The target is a Bradyrhizobium protein annotated as containing a bacteriophage T5 Orf172 DNA-binding domain, and the sequence here may cover only part of it.

Target sequence: MEKFGPWVCPGVIDVGQLMDVVARDVAKAKANSREHVLWLFEGIKAAHAAWLKGHNLSGKALRRAGTPFSEAYDDVERWLAETAPPKPKRPKRGFVYVIGMVEDATAVKIGFATDVDDRRSTLQTSSHHTLKVLAVIKGTPAIEKELHRKFATDHIRGEWFRRTQAIEAFIAEVGNPL

The site is a mostly helical surface, with an intervening loop, running from the target's Lys45 to Glu77. The starting design is a 73-residue minibinder that cannot be placed on the target with any certainty.

Starting sequence: MSDLTPAERRSLRYALRILVNENGDPSEGFDARDGTPGEVRARLAALRQSNPNIRELFPSDDDLDELVEMILE

Structure prediction before any mutation:
Amino acid sequence: MEKFGPWVCPGVIDVGQLMDVVARDVAKAKANSREHVLWLFEGIKAAHAAWLKGHNLSGKALRRAGTPFSEAYDDVERWLAETAPPKPKRPKRGFVYVIGMVEDATAVKIGFATDVDDRRSTLQTSSHHTLKVLAVIKGTPAIEKELHRKFATDHIRGEWFRRTQAIEAFIAEVGNPL
Amino acid sequence: MSDLTPAERRSLRYALRILVNENGDPSEGFDARDGTPGEVRARLAALRQSNPNIRELFPSDDDLDELVEMILE
């Protein structure tokens, strides 16, 4: 019977104790299995998020107490990369999209989704601007990466780009075939 | 915030994305990675408004702008 007990983040912060607990439990998970490490990583991320909400420390002290999480993340990510099984041969298929804002034509979002209209609707629920799909290309996330690289000089932040003449030309060339 | 190491920045990004996604009705299915800068900022501001610890950690509007950049990275 395989089960990993719930990972319990200390409720009271002693930076040394926190660092010891995180390091100890990561080491135990590595010694057990890749599955245990994956499970623990998700638990550590969730505990970090909960800890940020619930902890009553100054911002400076909190940033220092966050060091065990950052060190553990880096260590776990490196270990997972080194122990990864052969990657799947078939990347996820879907659409690369360009979404603009009707009220603000200075920027566009270039992203990937398996259902573009559903993605636009989801984004719309949290946006004060009217979102419009300007271009759609069948493909994989690799095409999204290529577009982000191609338009890197137009990059603002995240998946957002200045709506330059280069991007406008791309939108006109591709269009939205529905 | 500019004084964070890359590892600290990554870990904070993971945690804040979880908090932003959970802020509000979970059935909405919001994903911070697909949000607009305005949508992410609004969720961060609401999170700060309702969480004393988050207010203490990120008190200024400059903090919110940096967090938006980090989350959307």
């Amino acid at each position: 019977m395989e089960k990993f007990g719930p990972w319990v983040c200390p409720g009271v912060i002693d930076v040394g104790q926190l660092m010891d607990v995180v390091a100890r439990d990561v080491a135990k998970a590595k010694a057990n299995s890749r599955e245990h490490v994956l499970w623990l990583f998700e638990g550590i991320k969730a505990a970090h998020a909960a800890w940020l909400k619930g902890h009553n420390l100054s911002g400076k002290a909190l940033r220092r107490a966050g060091t065990p999480f950052s060190e553990a993340y880096d260590d776990v990510e490196r270990w997972l990369a080194e122990t990864a099984p052969p990657k799947p041969k078939r990347p996820k298929r879907g659409f690369v999209y360009v979404i603009g804002m009707v009220e603000d034509a200075t920027a566009v979002k270039i992203g990937f989704a398996t259902d573009v209209d559903d993605r636009r609707s989801t984004l719309q629920t949290s946006s004060h601007h009217t979102l419009k799909v300007l271009a759609v290309i069948k493909g994989t996330p690799a095409i999204e990466k290529e577009l982000h690289r191609k338009f890197a000089t137009d990059h603002i932040r995240g998946e957002w780009f200045r709506r330059t003449q280069a991007i406008e030309a791309f939108i006109a060339e591709v269009g939205n075939p529905l | 915030m500019s004084d964070l190491t890359p590892a600290e920045r990554r870990s904070l990004r993971y945690a804040l994305r979880i908090l932003v996604n959970e802020n509000g009705d979970p059935s909405e299915g919001f994903d911070a990675r697909d949000g607009t800068p305005g949508e992410v900022r609004a969720r961060l501001a609401a999170l700060r408004q309702s969480n004393p610890n988050i207010r203490e950690l990120f008190p200024s509007d400059d903090d919110l702008d940096e967090l938006v950049e980090m989350i959307l990275e």

All structures and changes in binding here are predictions, not measurements. Each trial mutates the best design so far, called the working design.

## Trial 1: L12K

Q: Would swapping the starting design for the L12K variant improve our hit?

A: No, it is a predicted setback. The mutation replaces a hydrophobic side chain in the binder's first helix with a charged one. Neither version has a reliable pose, so contacts cannot explain the loss. Leu12 stays.

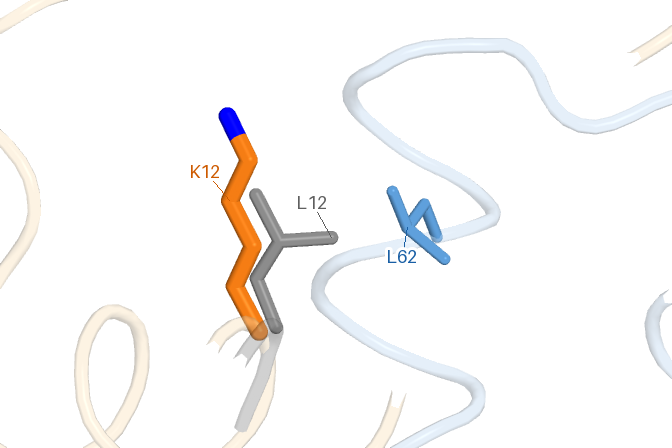
L12K near the target's Leu62, with the old binder laid onto the new pose; the old side chain is gray, the new one orange and target residues blue. Dashes in these pictures mark polar contacts in a single prediction; the text counts only contacts that most of the models share.

## Trial 2: R10K and E39R

Q: Is the R10K, E39R variant worth synthesizing if my goal is tighter binding?

A: Yes, the prediction says it is likely worth it. A credible pose now appears, with Lys10 in the first helix forming salt bridges to the target's Asp74 and Glu77. Arg39, in the second helix, makes no consistent contact. A positive charge suits that acidic patch, but arginine was positive too, and neither mutation is tested alone. Both enter the working design.

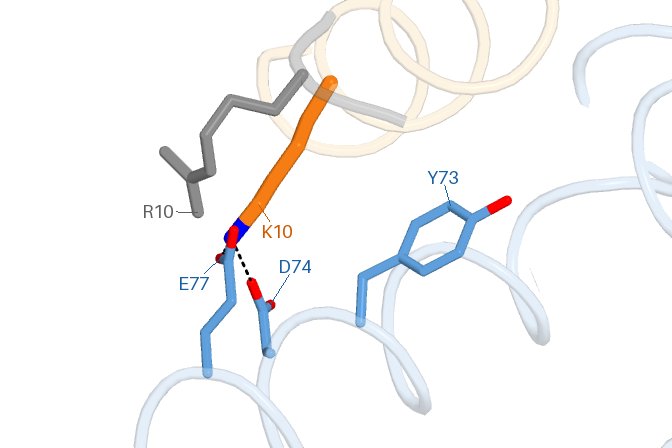
R10K with the target's Tyr73, Asp74 and Glu77.

## Trial 3: Y14E

Q: I was wondering whether Y14E makes this a weaker binder.

A: Not weaker; it is predicted to be much stronger. Tyr14, in the first helix, lay against the target's Lys45, Tyr73 and Glu77, hydrogen bonding to the last. Glu14 keeps only the Lys45 and Tyr73 contacts.

Nearby, the binder's Ala7 now meets Asp74, Glu8 meets Ser70, and Lys10 meets Tyr73 while giving up its Asp74 salt bridge. Leu4 and Glu8 leave the target's Arg63. Removing the bulky ring may let the helix settle better, with a negative charge that suits Lys45. Y14E is carried forward.

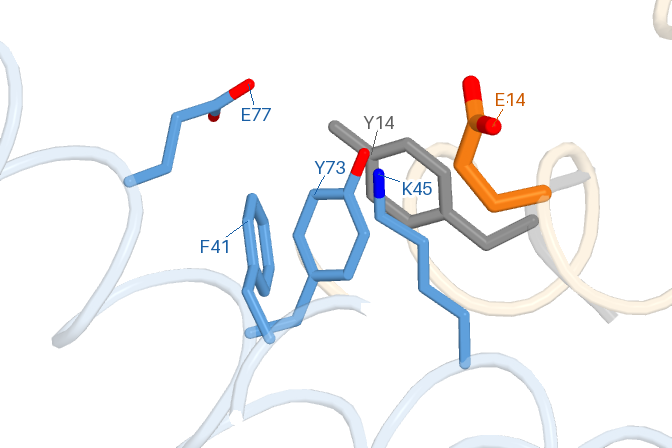
Y14E with the target's Phe41, Lys45, Tyr73 and Glu77.

## Trial 4: L57H

Q: How does L57H look for binding?

A: Poor; predicted binding deteriorates sharply. Leu57, in the third helix, rested against the target's Arg63. His57 instead touches Gly59 and Lys60 and hydrogen bonds to the Gly59 backbone, while the binder's Asn53 loses its packing against the target's Lys53. The new bond apparently cannot make up for the lost packing. Leu57 is kept.

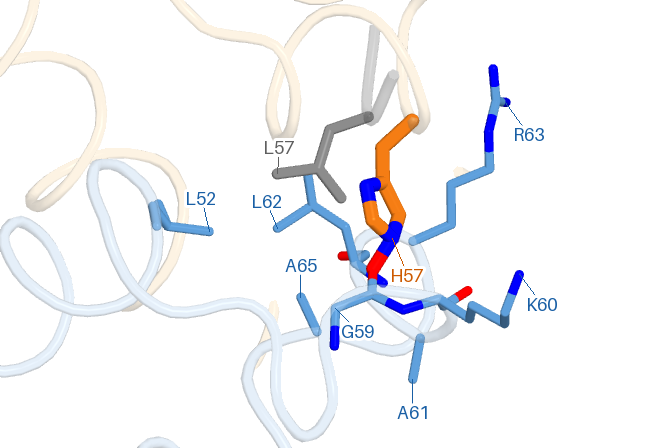
L57H beside target residues including Gly59, Lys60 and Arg63.

## Trial 5: E56D

Q: Would replacing the working design with the E56D variant improve our hit?

A: Yes, a predicted improvement. Glu56, in the third helix, had no lasting contact with the target, and the shorter Asp56 just grazes its Lys60. An acid near a lysine is plausible chemistry, but so faint a contact hardly explains the gain. E56D joins the working design.

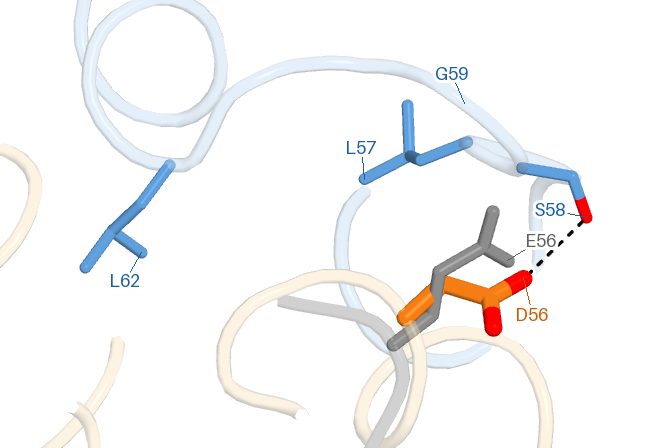
E56D near the target's Leu57, Ser58, Gly59 and Leu62.

## Trial 6: A7N

Q: If I want tighter binding, is the A7N variant worth making?

A: No, it is expected to bind far worse. Ala7, early in the first helix, sits against the target's Asp74. Asn7 reaches Ser70 as well, but the binder's Glu8 loses both its Ser70 contact and its hydrogen bond to Thr67. The larger side chain seems to disturb its neighbor's grip. Ala7 remains.

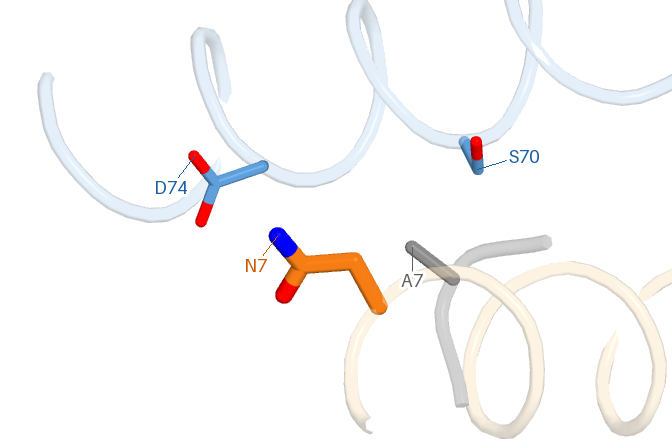
A7N with the target's Ser70 and Asp74.

## Trial 7: S11N and N51W

Q: Might you tell me whether S11N together with N51W weakens the binder?

A: Yes, it is predicted to be much weaker. Ser11, in the first helix, hydrogen bonds to the target's His48 through both backbone and side chain, and nestles against Ser70 and Tyr73. Asn51, in a loop, only brushes the target's Lys53. The variant has no dependable pose. Crowding at position 11 is a reasonable suspect, though the tryptophan could also be responsible. Neither is kept.

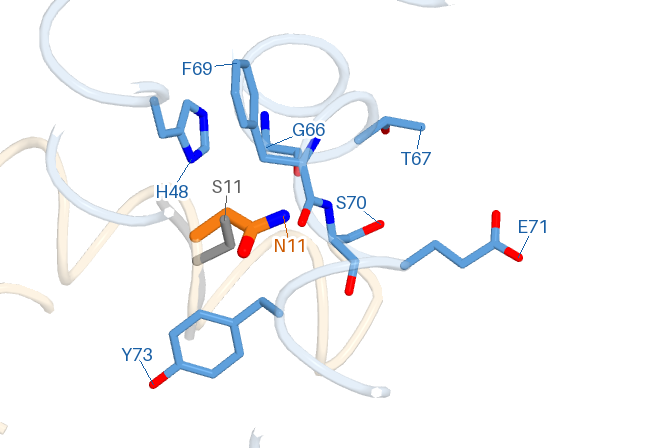
S11N, with the variant laid onto the earlier pose, among target residues including His48, Ser70 and Tyr73.

## Trial 8: A7G

Q: How does A7G look for binding?

A: Poor; computed binding falls. Without the methyl group that met the target's Asp74, Gly7 only skims Ser70 and Asp74. Glycine also tends to destabilize helices. Taken with A7N, this suggests that alanine offers a good size and helix preference here, and it stays.

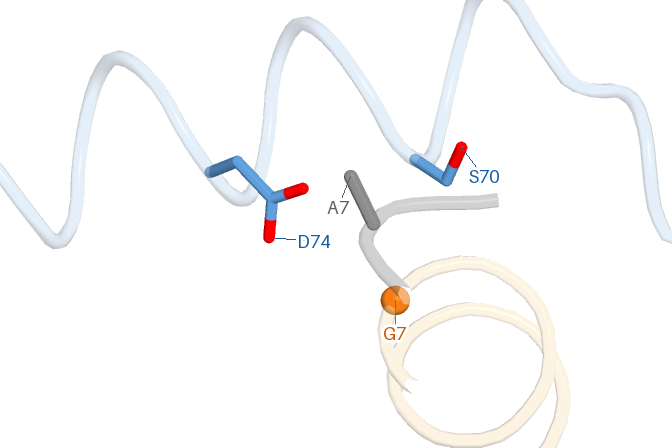
A7G with the target's Ser70 and Asp74.

## Trial 9: A15Y

Q: Would switching to the A15Y variant improve our hit?

A: No, the prediction is a major setback. Ala15, in the first helix, fits against the target's His48 and Ala49. With tyrosine there, the binder can no longer be placed reliably, probably because the ring has no room between the helices. The working design is unchanged.

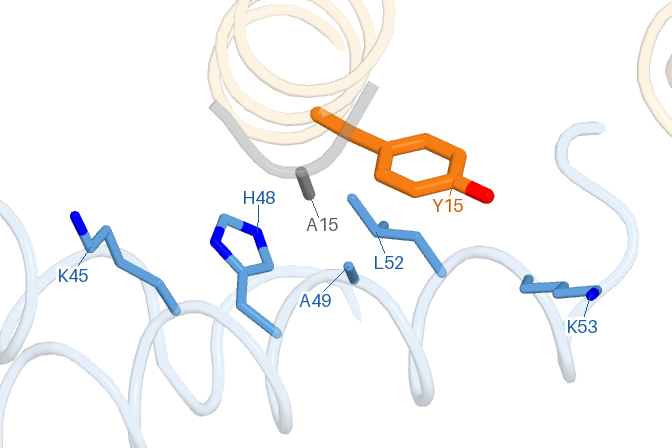
A15Y near the target's Lys45, His48, Ala49, Leu52 and Lys53.

## Trial 10: N53S

Q: Is the N53S variant worth synthesizing for tighter binding?

A: No, its modelled binding is far worse. The binder's Asn53, in the third helix, hydrogen bonds to the backbone of the target's Lys53 and His55. Ser53 bonds to the backbone of Leu52 and Lys53 instead, and the pose shifts. Serine may be too short to hold the original arrangement. Asn53 is retained.

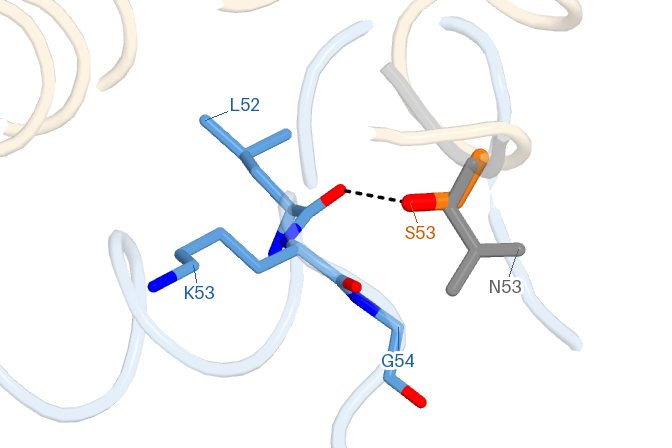
N53S with the target's Leu52, Lys53 and Gly54, the old binder laid onto the new pose.

## Trial 11: A15Q and I18W

Q: I was wondering whether A15Q plus I18W makes this a weaker binder.

A: Yes, far weaker by prediction. In the first helix, Ala15 contacts the target's His48 and Ala49, and Ile18 contacts Lys45 and Ala49. Enlarging both leaves no trustworthy pose. As with A15Y, crowding is a likely cause, although the two effects cannot be separated. Both are dropped.

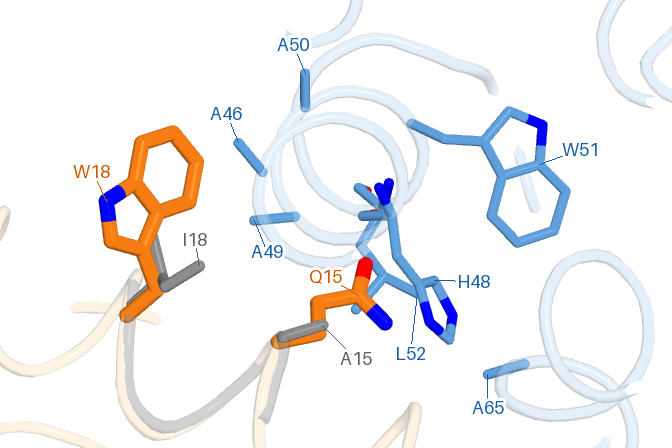
A15Q and I18W, with the variant laid onto the earlier pose, near target residues including His48, Ala49 and Leu52.

## Trial 12: L12V and I18V

Q: How do L12V and I18V look together?

A: Poor; predicted binding drops steeply. Leu12 lay against the target's Leu52, whereas Val12 only grazes His48, Leu62 and Gly66. Val18 keeps the Lys45 and Ala49 contacts, and the binder's Glu14 gains a salt bridge to Lys45. Losing the leucine pairing may outweigh that bridge, but either valine could contribute. Neither is adopted.

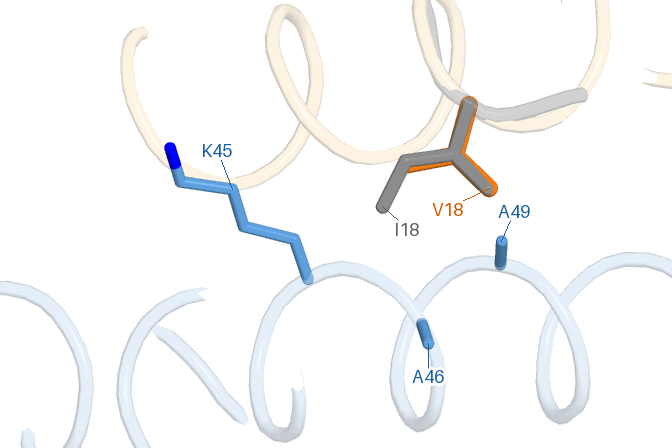
I18V with the target's Lys45, Ala46 and Ala49, the old binder laid onto the new pose.

## Trial 13: N53H

Q: Would trading the working design for the N53H variant improve our hit?

A: No, it is a large computed setback. His53 leans on the target's Lys53 and Gly54 without asparagine's hydrogen bonds to the backbone. The first helix suffers too: Ala7 loses the target's Asp74, Glu8 loses Thr67, and Lys10 loses Tyr73. With serine also faring badly, asparagine's particular reach and bonding seem to help position the whole binder. It stays.

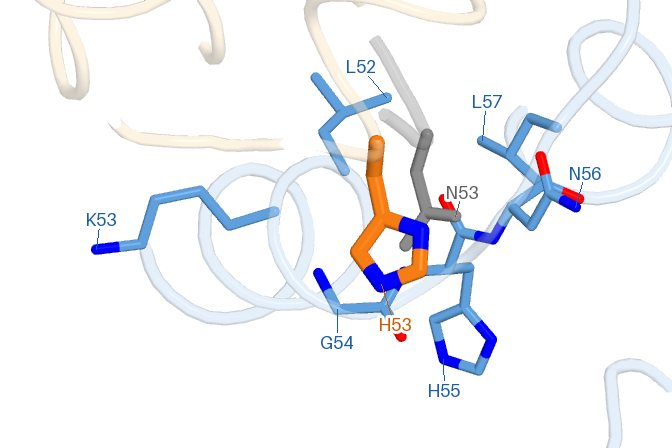
N53H beside target residues including Lys53, Gly54 and His55.

## Trial 14: L19A

Q: Is the L19A variant worth making if I am after tighter binding?

A: No, it is expected to bind much worse. Leu19, in the first helix, covers the target's Ala49, Leu52 and Lys53. With alanine, the pose becomes uncertain, presumably because a methyl group cannot fill that largely hydrophobic patch. Leu19 is kept.

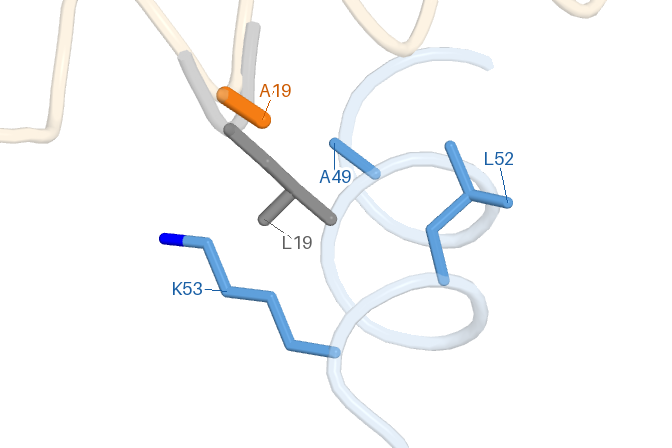
L19A with the target's Ala49, Leu52 and Lys53.

## Trial 15: I18Q and N51D

Q: Could you tell me whether I18Q with N51D weakens the binder?

A: Yes, the prediction is a far weaker binder. Ile18 sat against the target's Lys45 and Ala49, while the loop residue Asn51 had only a glancing contact with its Lys53. The variant has no convincing pose. Making position 18 polar may spoil its packing, but N51D could share the blame. Both are discarded.

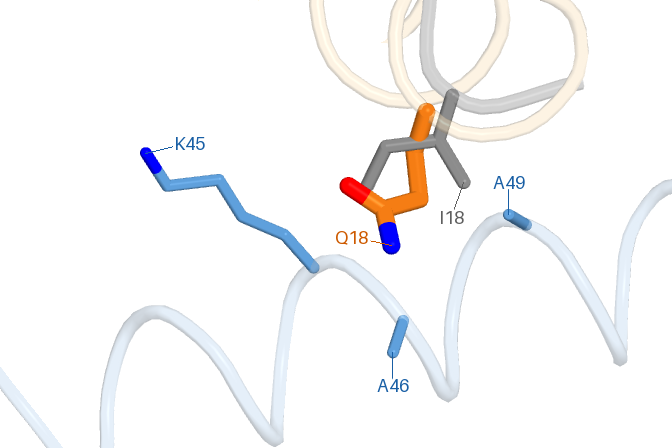
I18Q with the target's Lys45, Ala46 and Ala49.

## What this target wants

The best design overall comes from trial 5 and carries R10K, Y14E, E39R and E56D. It has a confidently modelled interface and is predicted to bind far better than the start.

Final sequence: MSDLTPAERKSLREALRILVNENGDPSEGFDARDGTPGRVRARLAALRQSNPNIRDLFPSDDDLDELVEMILE

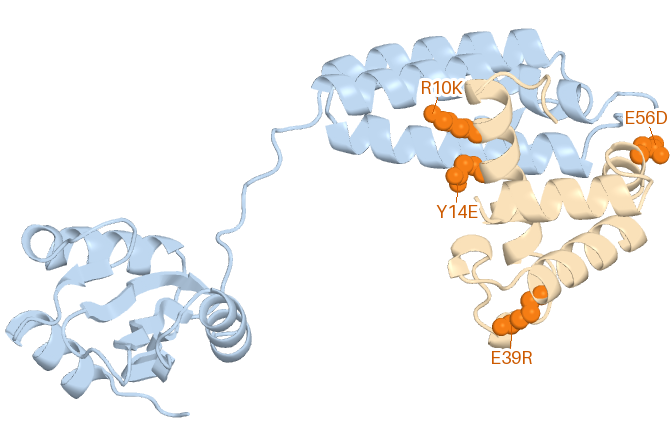
The final complex, with the target pale blue, the binder pale orange and side chains that differ from the start as orange spheres.

The predictions favor a closely fitted first helix. Its small residues are Ala7 against the target's Asp74, Ser11 bonding to His48, and Ala15 against His48 and Ala49. Its hydrophobic residues, Leu12, Ile18 and Leu19, cover the target's surface around Ala49 and Leu52, helped by Ile54 from the third helix.

Polar residues complete the fit. The binder's Glu8 hydrogen bonds to Thr67, Lys10 pairs with Glu77, and Glu14 is preferred to tyrosine beside Lys45 and Tyr73. In the third helix, the predictions favor Asn53 for gripping the target's backbone, aspartate over glutamate at 56, and leucine over histidine at 57.

They argue against enlarging Ala7 or Ala15, placing glycine at 7, shrinking Leu19, or trading Asn53 for serine or histidine. Changes to Ser11, Leu12 and Ile18 also look risky, though in the docked design these are tested only in pairs of mutations. A new hydrogen bond or salt bridge is no assurance of better predicted binding when existing packing is lost.